User: Which surface of the target does this antibody Fv cover? The target is a FabA-like domain-containing protein from Succinivibrio.

Target sequence: MIKPNFFTTSRISENKAVVDMVINPDLYYFEGHFEAQKVLPGVVQIGWAQEFSEELFNIKFEGGSTAVKFTSPILPNDRVKLTLEYLPEKKRLAFEYIITSKDNEKASSGKLVTE

Starting design: VH: EVQLVQSGAEVKKPGESLKISCKGSGYSITVVFFGWVRQMPGKGLEWMGIILRYDGVPRYSPSFQGQVTISADKSITTAYLQWSSLKASDTAMYYCARLGFLFAPGHRFLWGQGTLVTVSS VL: DIVMTQTPLSSPVTLGQPASISCRSSQSLLDGNGNSYLSWLQQRPGQPPRLLIYEASNRASGVPDRFSGSGAGTDFTLKISRVEAEDVGVYYCMQNYDVPFTFGGGTKVEIK

The two are predicted to dock like this:
């Protein structure tokens, strides 16, 4: 599979949303790795944040980013919460991944440059 | 209106190289992949492979692995299909296709007009 | 690889009568949200493929409502409620659940 098997989107406001996901172990991004080394790539985390935001907020990205940090790995079967906030005056999309199945451990965060 | 425009028909000889292209035009929505599809004369459709925006790495169907090269430009607005040495059996219509990842409304799943490649002595 | 099996291979139909095309996948195409990653394509003679149905049952923009898709998981059906002359062509199911994506063998719809 190329996307999460199960996700639920909750719109908090015009510019803020939450996506709850289960990270299915059959994602193609995990193929060819030992089980203990299977980690959701950072480029995929950014790409999902972009795609959800483009659909939810009707925005476009310029390809730049600031303050991106990957602090904990996202693994197969993890339950994660992606928080998205569009900041139109700053031309930024803020994202944060939290692993809810691991006591809300922060996995990653950052800001993506928008038009 | 969003559309995919492919490069023109090609007439080649066995052993020659070829690179054909597929360019997205019009206003954009999120593009996750370009893919290439072969249709041999009188036959059905076959996926050759795809290239994903996230890592830019092509993924080939098994029968096409090592037979062709799929690539894209940095902006992922144009995809390419290449042969280093054409064979007569490469004579076919080649379509490109584009799909978004999370939502697949009809406007995100697009097809190019096709590129006819003829390889003959 | 996910094998897509399509029946019938040919469907000669009288104008104004219904047509029904079946597609079966070798594994479930169902995600946790209840979506099945199954598309139906139409290829008219001499033309590129055209998307008719995505996610098993959703009509693409500009597709007439005489086309309908149904099914989930492994078993899918495309129905044309009243076949018109312009519906002649080959119909393919396609899965985009897993890489490599795969097509069914095609069903030729023709007027008898």
């Amino acid at each position: 599979m190329i996307k999460p098997n199960f996700f639920t989107t909750s719109r908090i406001s015009e510019n803020k949303a939450v996506v709850d996901m289960v990270i299915n172990p059959d994602l193609y991004y995990f193929e060819g790795h030992f089980e203990a080394q299977k980690v959701l790539p950072g480029v995929v985390q950014i790409g999902w944040a972009q795609e959800f935001s483009e659909e939810l907020f009707n925005i476009k990205f310029e390809g730049g980013s600031t303050a991106v940090k990957f602090t904990s790995p996202i693994l197969p079967n993890d339950r994660v919460k992606l928080t998205l906030e569009y900041l139109p005056e700053k031309k930024r999309l803020a994202f944060e991944y939290i692993i809810t199945s691991k006591d809300n451990e922060k996995a990653s965060s950052g800001k993506l440059v928008t038009e | 209106e969003v559309q995919l425009v492919q490069s023109g028909a090609e007439v080649k000889k066995p052993g020659e190289s070829l690179k054909i292209s597929c360019k997205g035009s019009g206003y954009s929505i999120t593009v996750v992949f370009f893919g290439w599809v072969r249709q041999m004369p009188g036959k059905g459709l076959e996926w050759m492979g795809i290239i994903l925006r996230y890592d830019g790495v092509p993924r080939y169907s098994p029968s096409f692995q090592g037979q062709v090269t799929i690539s894209a430009d940095k902006s992922i607005t144009t995809a390419y299909l290449q042969w280093s040495s054409l064979k007569a059996s490469d004579t076919a219509m080649y379509y490109c296709a584009r799909l978004g990842f999370l939502f697949a409304p009809g406007h995100r799943f697009l097809w190019g007009q096709g590129t006819l490649v003829t390889v003959s002595s | 690889d996910i094998v897509m099996t399509q029946t019938p291979l040919s469907s000669p139909v009288t104008l104004g009568q219904p047509a029904s095309i079946s597609c079966r996948s070798s594994q479930s195409l169902l995600d946790g949200n209840g979506n099945s990653y199954l598309s139906w394509l139409q290829q008219r003679p001499g033309q590129p493929p055209r998307l008719l149905i995505y996610e098993a049952s959703n009509r693409a923009s500009g597709v007439p409502d005489r086309f309908s898709g149904s099914g989930a998981g492994t078993d899918f059906t495309l129905k044309i409620s009243r076949v018109e002359a312009e519906d002649v062509g080959v119909y393919y199911c396609m899965q985009n659940y897993d890489v490599p994506f795969t097509f069914g063998g095609g069903t030729k719809v023709e007027i008898k």

Reply: It covers the target's N-terminal stretch and nearby helices. The light chain lies along target M1 to F7, heavy CDR-H2 meets target Y28 and Y29, and CDR-H3 rests against the helix bearing target W48, E51 and F52. Numbering is sequential along each chain. All structures and binding effects here come from computation, not measurement.

User: What happens with heavy V57N and heavy L99F?

Reply: This variant is far superior by the score and becomes the running best. Neither original residue holds a steady contact. Now heavy F99 sits against target I2, while heavy N57 grazes target Y28. Heavy F33 also gains target Y28 and Y29. The larger ring plausibly fills space beside target I2, though neither replacement is tested alone.

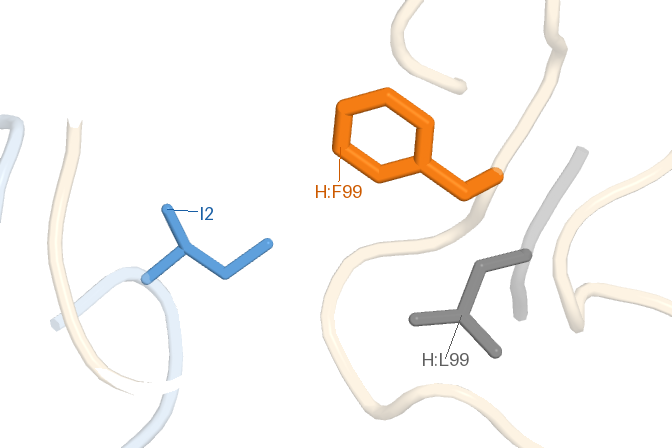
Heavy L99F is shown with the old side chain gray, the new one orange and target I2 blue. Only one of the repeated predictions is pictured each time, with dashes for its possible hydrogen bonds; the text counts only contacts that most of the models share.

User: What about heavy L52I, heavy L102V and light F101M?

Reply: By the score, the variant is far inferior to the running best. Heavy I52 gains target Y28, but heavy V102 trades the leucine's contacts with target K3 and F52 for W48, and light M101 loses a faint touch on target I2. Shorter reach at heavy 102 may contribute.

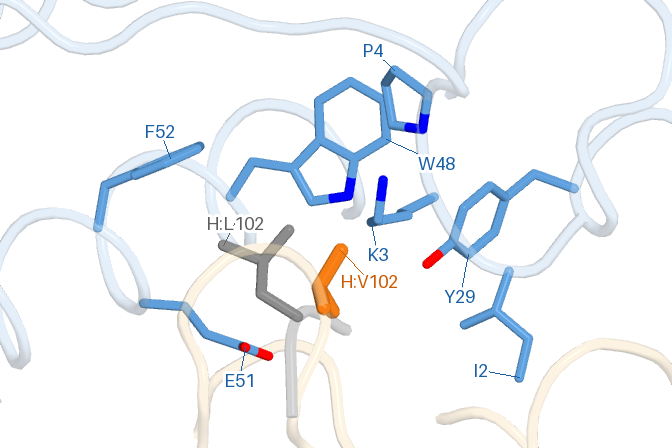
Heavy L102V is shown with target K3, W48, E51 and F52.

User: And heavy L52I with light Y97M and light F101Y?

Reply: The combination is predicted to be deleterious. Heavy I52 settles against target Y28 and Y29, but light M97 only skims target M1, where the tyrosine packs, and light D98 loses its hydrogen bond there. Light 101 stays marginal. A looser hold on the target's N-terminus may outweigh the gains.

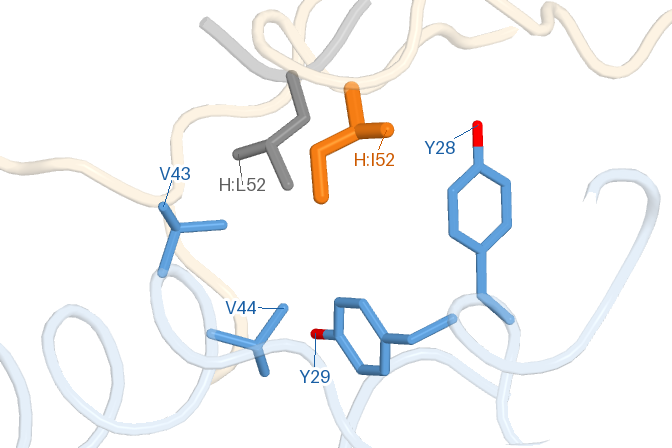
Heavy L52I appears beside target Y28, Y29, V43 and V44.

User: What does heavy F101A do alone?

Reply: It is inferior by the score. Alanine keeps the backbone hydrogen bond to target E51 but gives up the ring's packing against target Y29, V44, G47, W48 and E51. This largely nonpolar patch appears to need a bulky side chain.

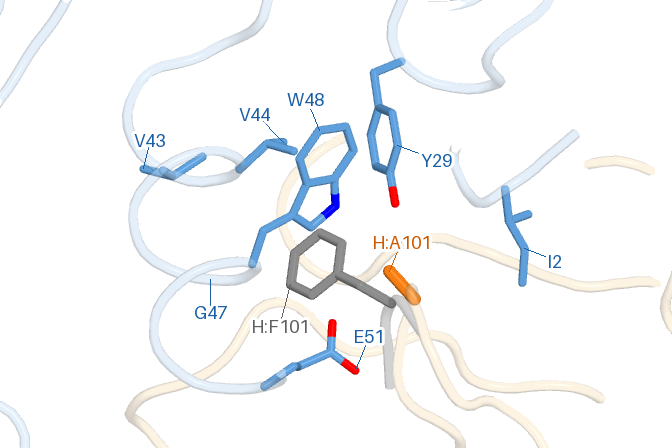
Heavy F101A is drawn with target Y29, V44, G47, W48 and E51.

User: How do heavy F99V and heavy L102T fare?

Reply: They are predicted to be strongly deleterious together. Heavy V99 no longer reaches target I2. Heavy T102 touches I2 and adds a hydrogen bond to target E51, but loses target F52. The added polar bond seems a poor exchange for two large hydrophobic side chains.

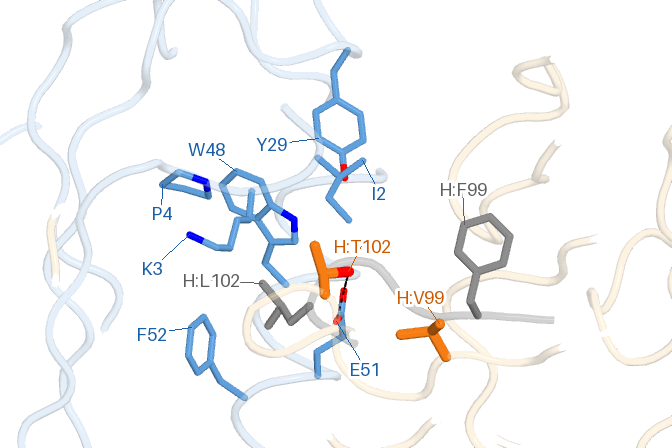
Heavy L102T and F99V appear with target I2, K3, E51 and F52.

User: What about heavy I29L?

Reply: It is probably inferior by the score, so the running best stands. Isoleucine brushes the target loop from F61 to G63, whereas leucine lies against target Q50. Elsewhere, heavy F101 loses target G47 and light N33 loses target F6, while heavy L52 gains contacts. These mixed changes offer no clear explanation.

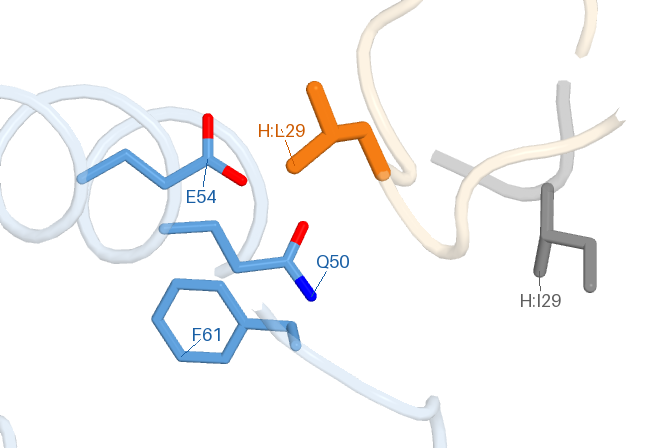
Heavy I29L is shown near target Q50, E54 and F61, with the old binder laid onto the new pose.

User: And heavy F33I?

Reply: This replacement is predicted to be strongly deleterious. The phenylalanine spans target I2, Y28 and Y29, while isoleucine only grazes I2 and Y29. Hydrophobicity alone seems insufficient, perhaps because a broad, flat ring fits the tyrosines better. A new salt bridge from heavy R108 to target E55 does not compensate.

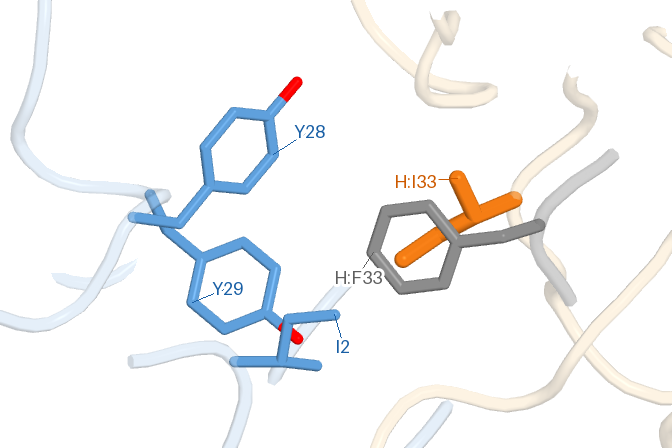
Heavy F33I is drawn beside target I2, Y28 and Y29.

User: What comes of heavy G100A with light G32R?

Reply: The pair is far inferior by the score. Heavy A100 gains packing against target E51, while light R32 leans on target N5 without the glycine's backbone hydrogen bond. Glycine permits backbone shapes that other residues resist, so either loop may be strained.

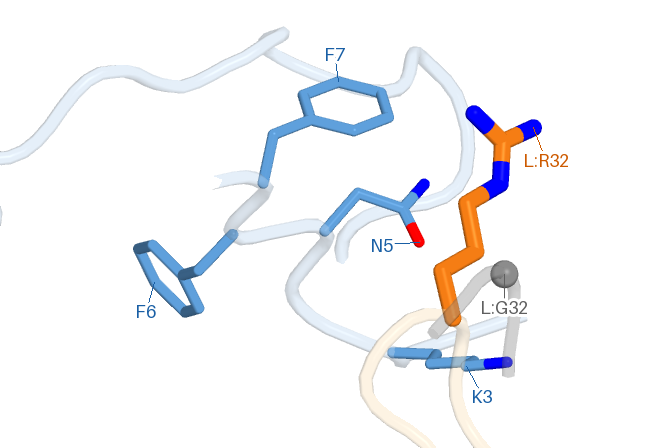
Light G32R appears with target K3, N5, F6 and F7.

User: How about heavy I29L, T30I and G106R together?

Reply: This variant is predicted to be beneficial, and all three replacements join the running best. Heavy L29 contacts target Q50 and E51. Heavy I30 reaches nonpolar target V43 and I46 and makes a backbone hydrogen bond to Q50, where threonine simply packs. Unlike the uninvolved glycine, heavy R106 forms a salt bridge with target E54 and hydrogen bonds to target N58 and the I59 backbone. Since heavy I29L alone is probably deleterious, the gain may come from the other two or from the combination.

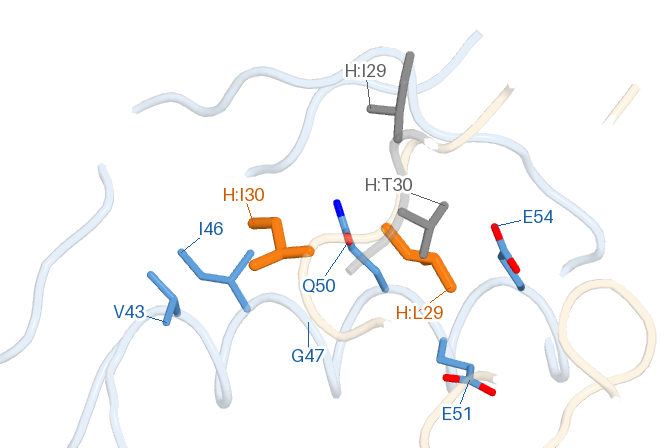
Heavy T30I and I29L are shown with target V43, I46, Q50 and E51, the old binder overlaid on the new pose.

User: What happens with heavy F101Y, heavy P105K and light D98A?

Reply: Against the new running best, the variant is far inferior by the score. Heavy Y101 keeps target W48 and E51 and gains G47, but loses K3, P4 and F52. Heavy K105 finds no steady partner, and light A98 drops the hydrogen bond to the target M1 backbone. The added hydroxyl may suit the nonpolar patch poorly, but its effect is not isolated.

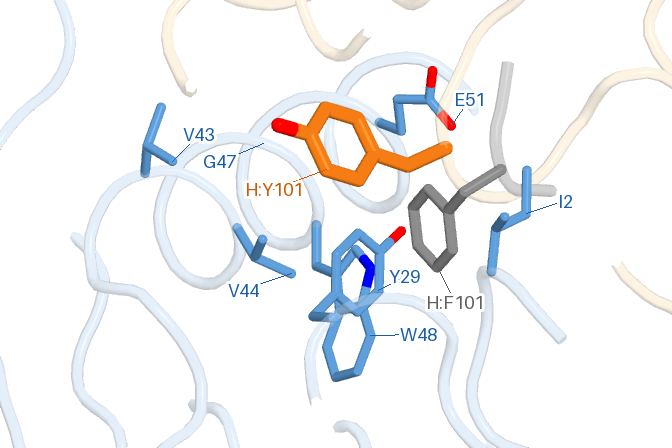
Heavy F101Y is drawn with target G47, W48 and E51.

User: And heavy R59D?

Reply: It is predicted to be deleterious. Both side chains touch target Y28, but only arginine forms a salt bridge with target E31. Aspartate removes that pairing and may repel the glutamate.

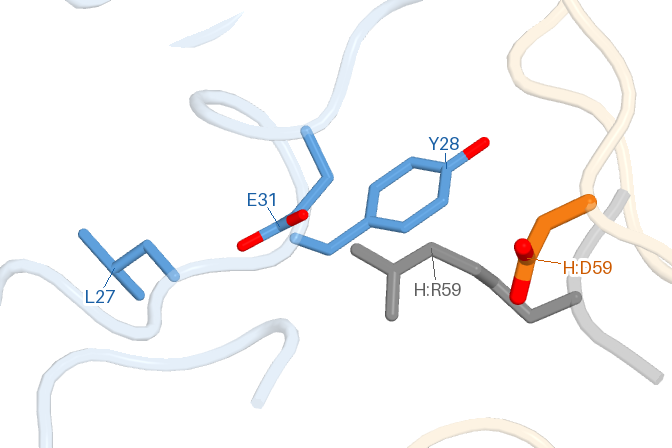
Heavy R59D appears beside target L27, Y28 and E31.

User: What about heavy L102K with light N33T?

Reply: By the score, this variant is far inferior. Heavy K102 pairs with target E55 but abandons the leucine's contacts with target F7, E51 and F52. Light T33 loses the hydrogen bond to the target F7 backbone, and the binder shifts position. The salt bridge apparently cannot make up for those anchors.

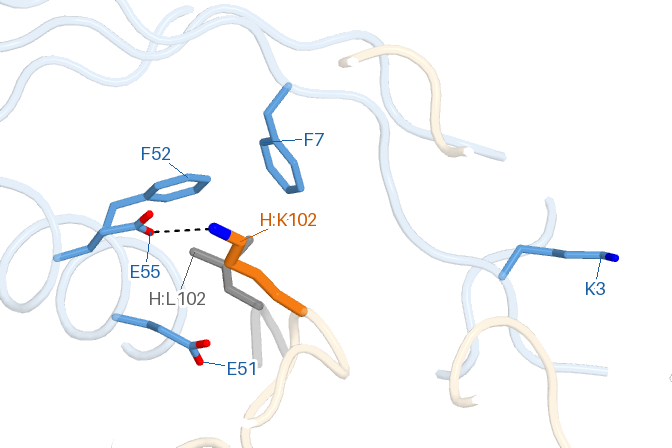
Heavy L102K is shown with target F7, E51, F52 and E55.

User: How do heavy L29S, V31Q and P58I fare?

Reply: Together they are predicted to be deleterious. Heavy S29 makes hydrogen bonds to target Q50 and the F61 backbone, but loses the leucine's packing on Q50 and E51. Heavy Q31 loses target V44, and heavy I58 has no steady contact. Reduced nonpolar contact is one possible cause, and losing proline's rigidity is another.

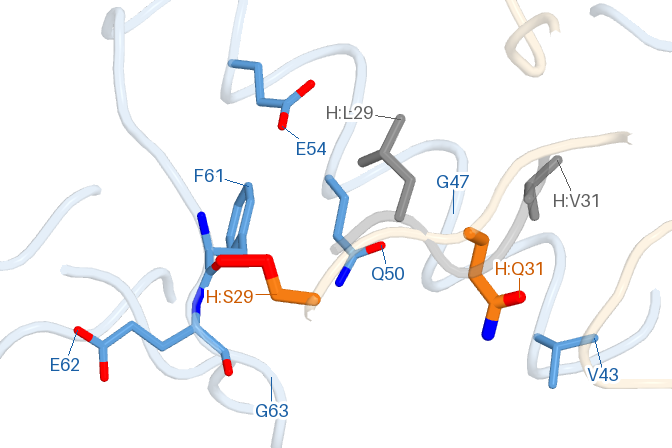
Heavy V31Q and L29S appear with target G47, Q50, F61 and E62.

User: What does heavy L52A do?

Reply: It is superior by the score and is carried into the running best. Alanine still touches target Y28, though it loses a backbone hydrogen bond there and the contact with target Y29. Heavy Y54 now packs against Y29, and heavy S28 gains a backbone hydrogen bond to target Q50. The smaller side chain may let its neighbours settle closer.

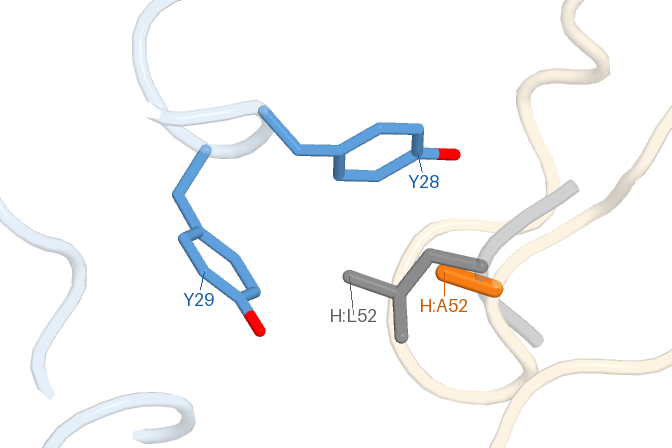
Heavy L52A is drawn beside target Y28 and Y29.

User: And heavy F101I?

Reply: That replacement is predicted to be deleterious. Isoleucine retains target W48 and E51 and gains I2, but loses K3, P4 and F52. Heavy L102 and A104 also lose contacts, suggesting that the ring helps seat the whole loop.

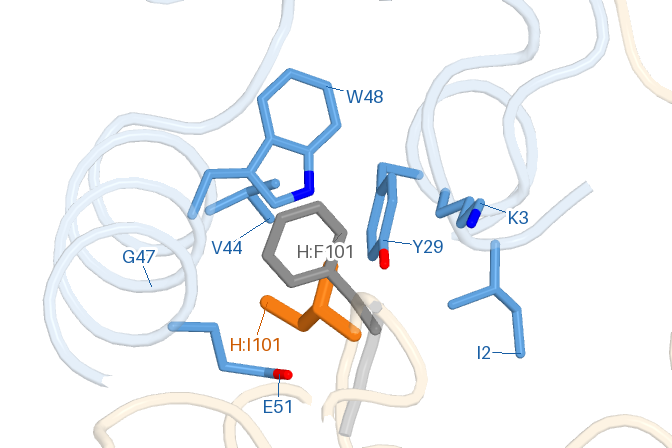
Heavy F101I appears with target I2, K3, W48 and E51.

User: Which design is best overall, and what does this target want?

Reply: The best carries heavy I29L, T30I, L52A, V57N, L99F and G106R. It is far superior to the start by the score, and its interface is predicted with confidence.

Final design: VH: EVQLVQSGAEVKKPGESLKISCKGSGYSLIVVFFGWVRQMPGKGLEWMGIIARYDGNPRYSPSFQGQVTISADKSITTAYLQWSSLKASDTAMYYCARFGFLFAPRHRFLWGQGTLVTVSS VL: DIVMTQTPLSSPVTLGQPASISCRSSQSLLDGNGNSYLSWLQQRPGQPPRLLIYEASNRASGVPDRFSGSGAGTDFTLKISRVEAEDVGVYYCMQNYDVPFTFGGGTKVEIK

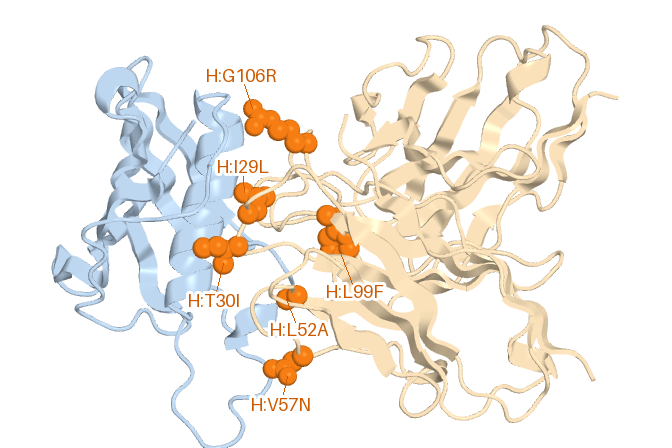
The final complex shows the target in pale blue and the binder in pale orange, with side chains changed from the start as orange spheres.

The predictions favor a hydrophobic core: phenylalanine at heavy 33 against target I2, Y28 and Y29, at heavy 99 beside I2, and at heavy 101 over W48 and F52, plus leucine at heavy 102. Single replacements support heavy 33 and 101 most directly. They also favor a small residue at heavy 52 and arginine at heavy 59, facing target E31.

Combined replacements suggest nonpolar side chains at heavy 30 and 31, arginine at heavy 106 near target E54, and keeping the hydrogen bonds from light G32, N33 and D98 to the target's N-terminal stretch. The predictions disfavor shrinking the core rings, placing an acid opposite target E31, and trading hydrophobic packing for a new polar contact.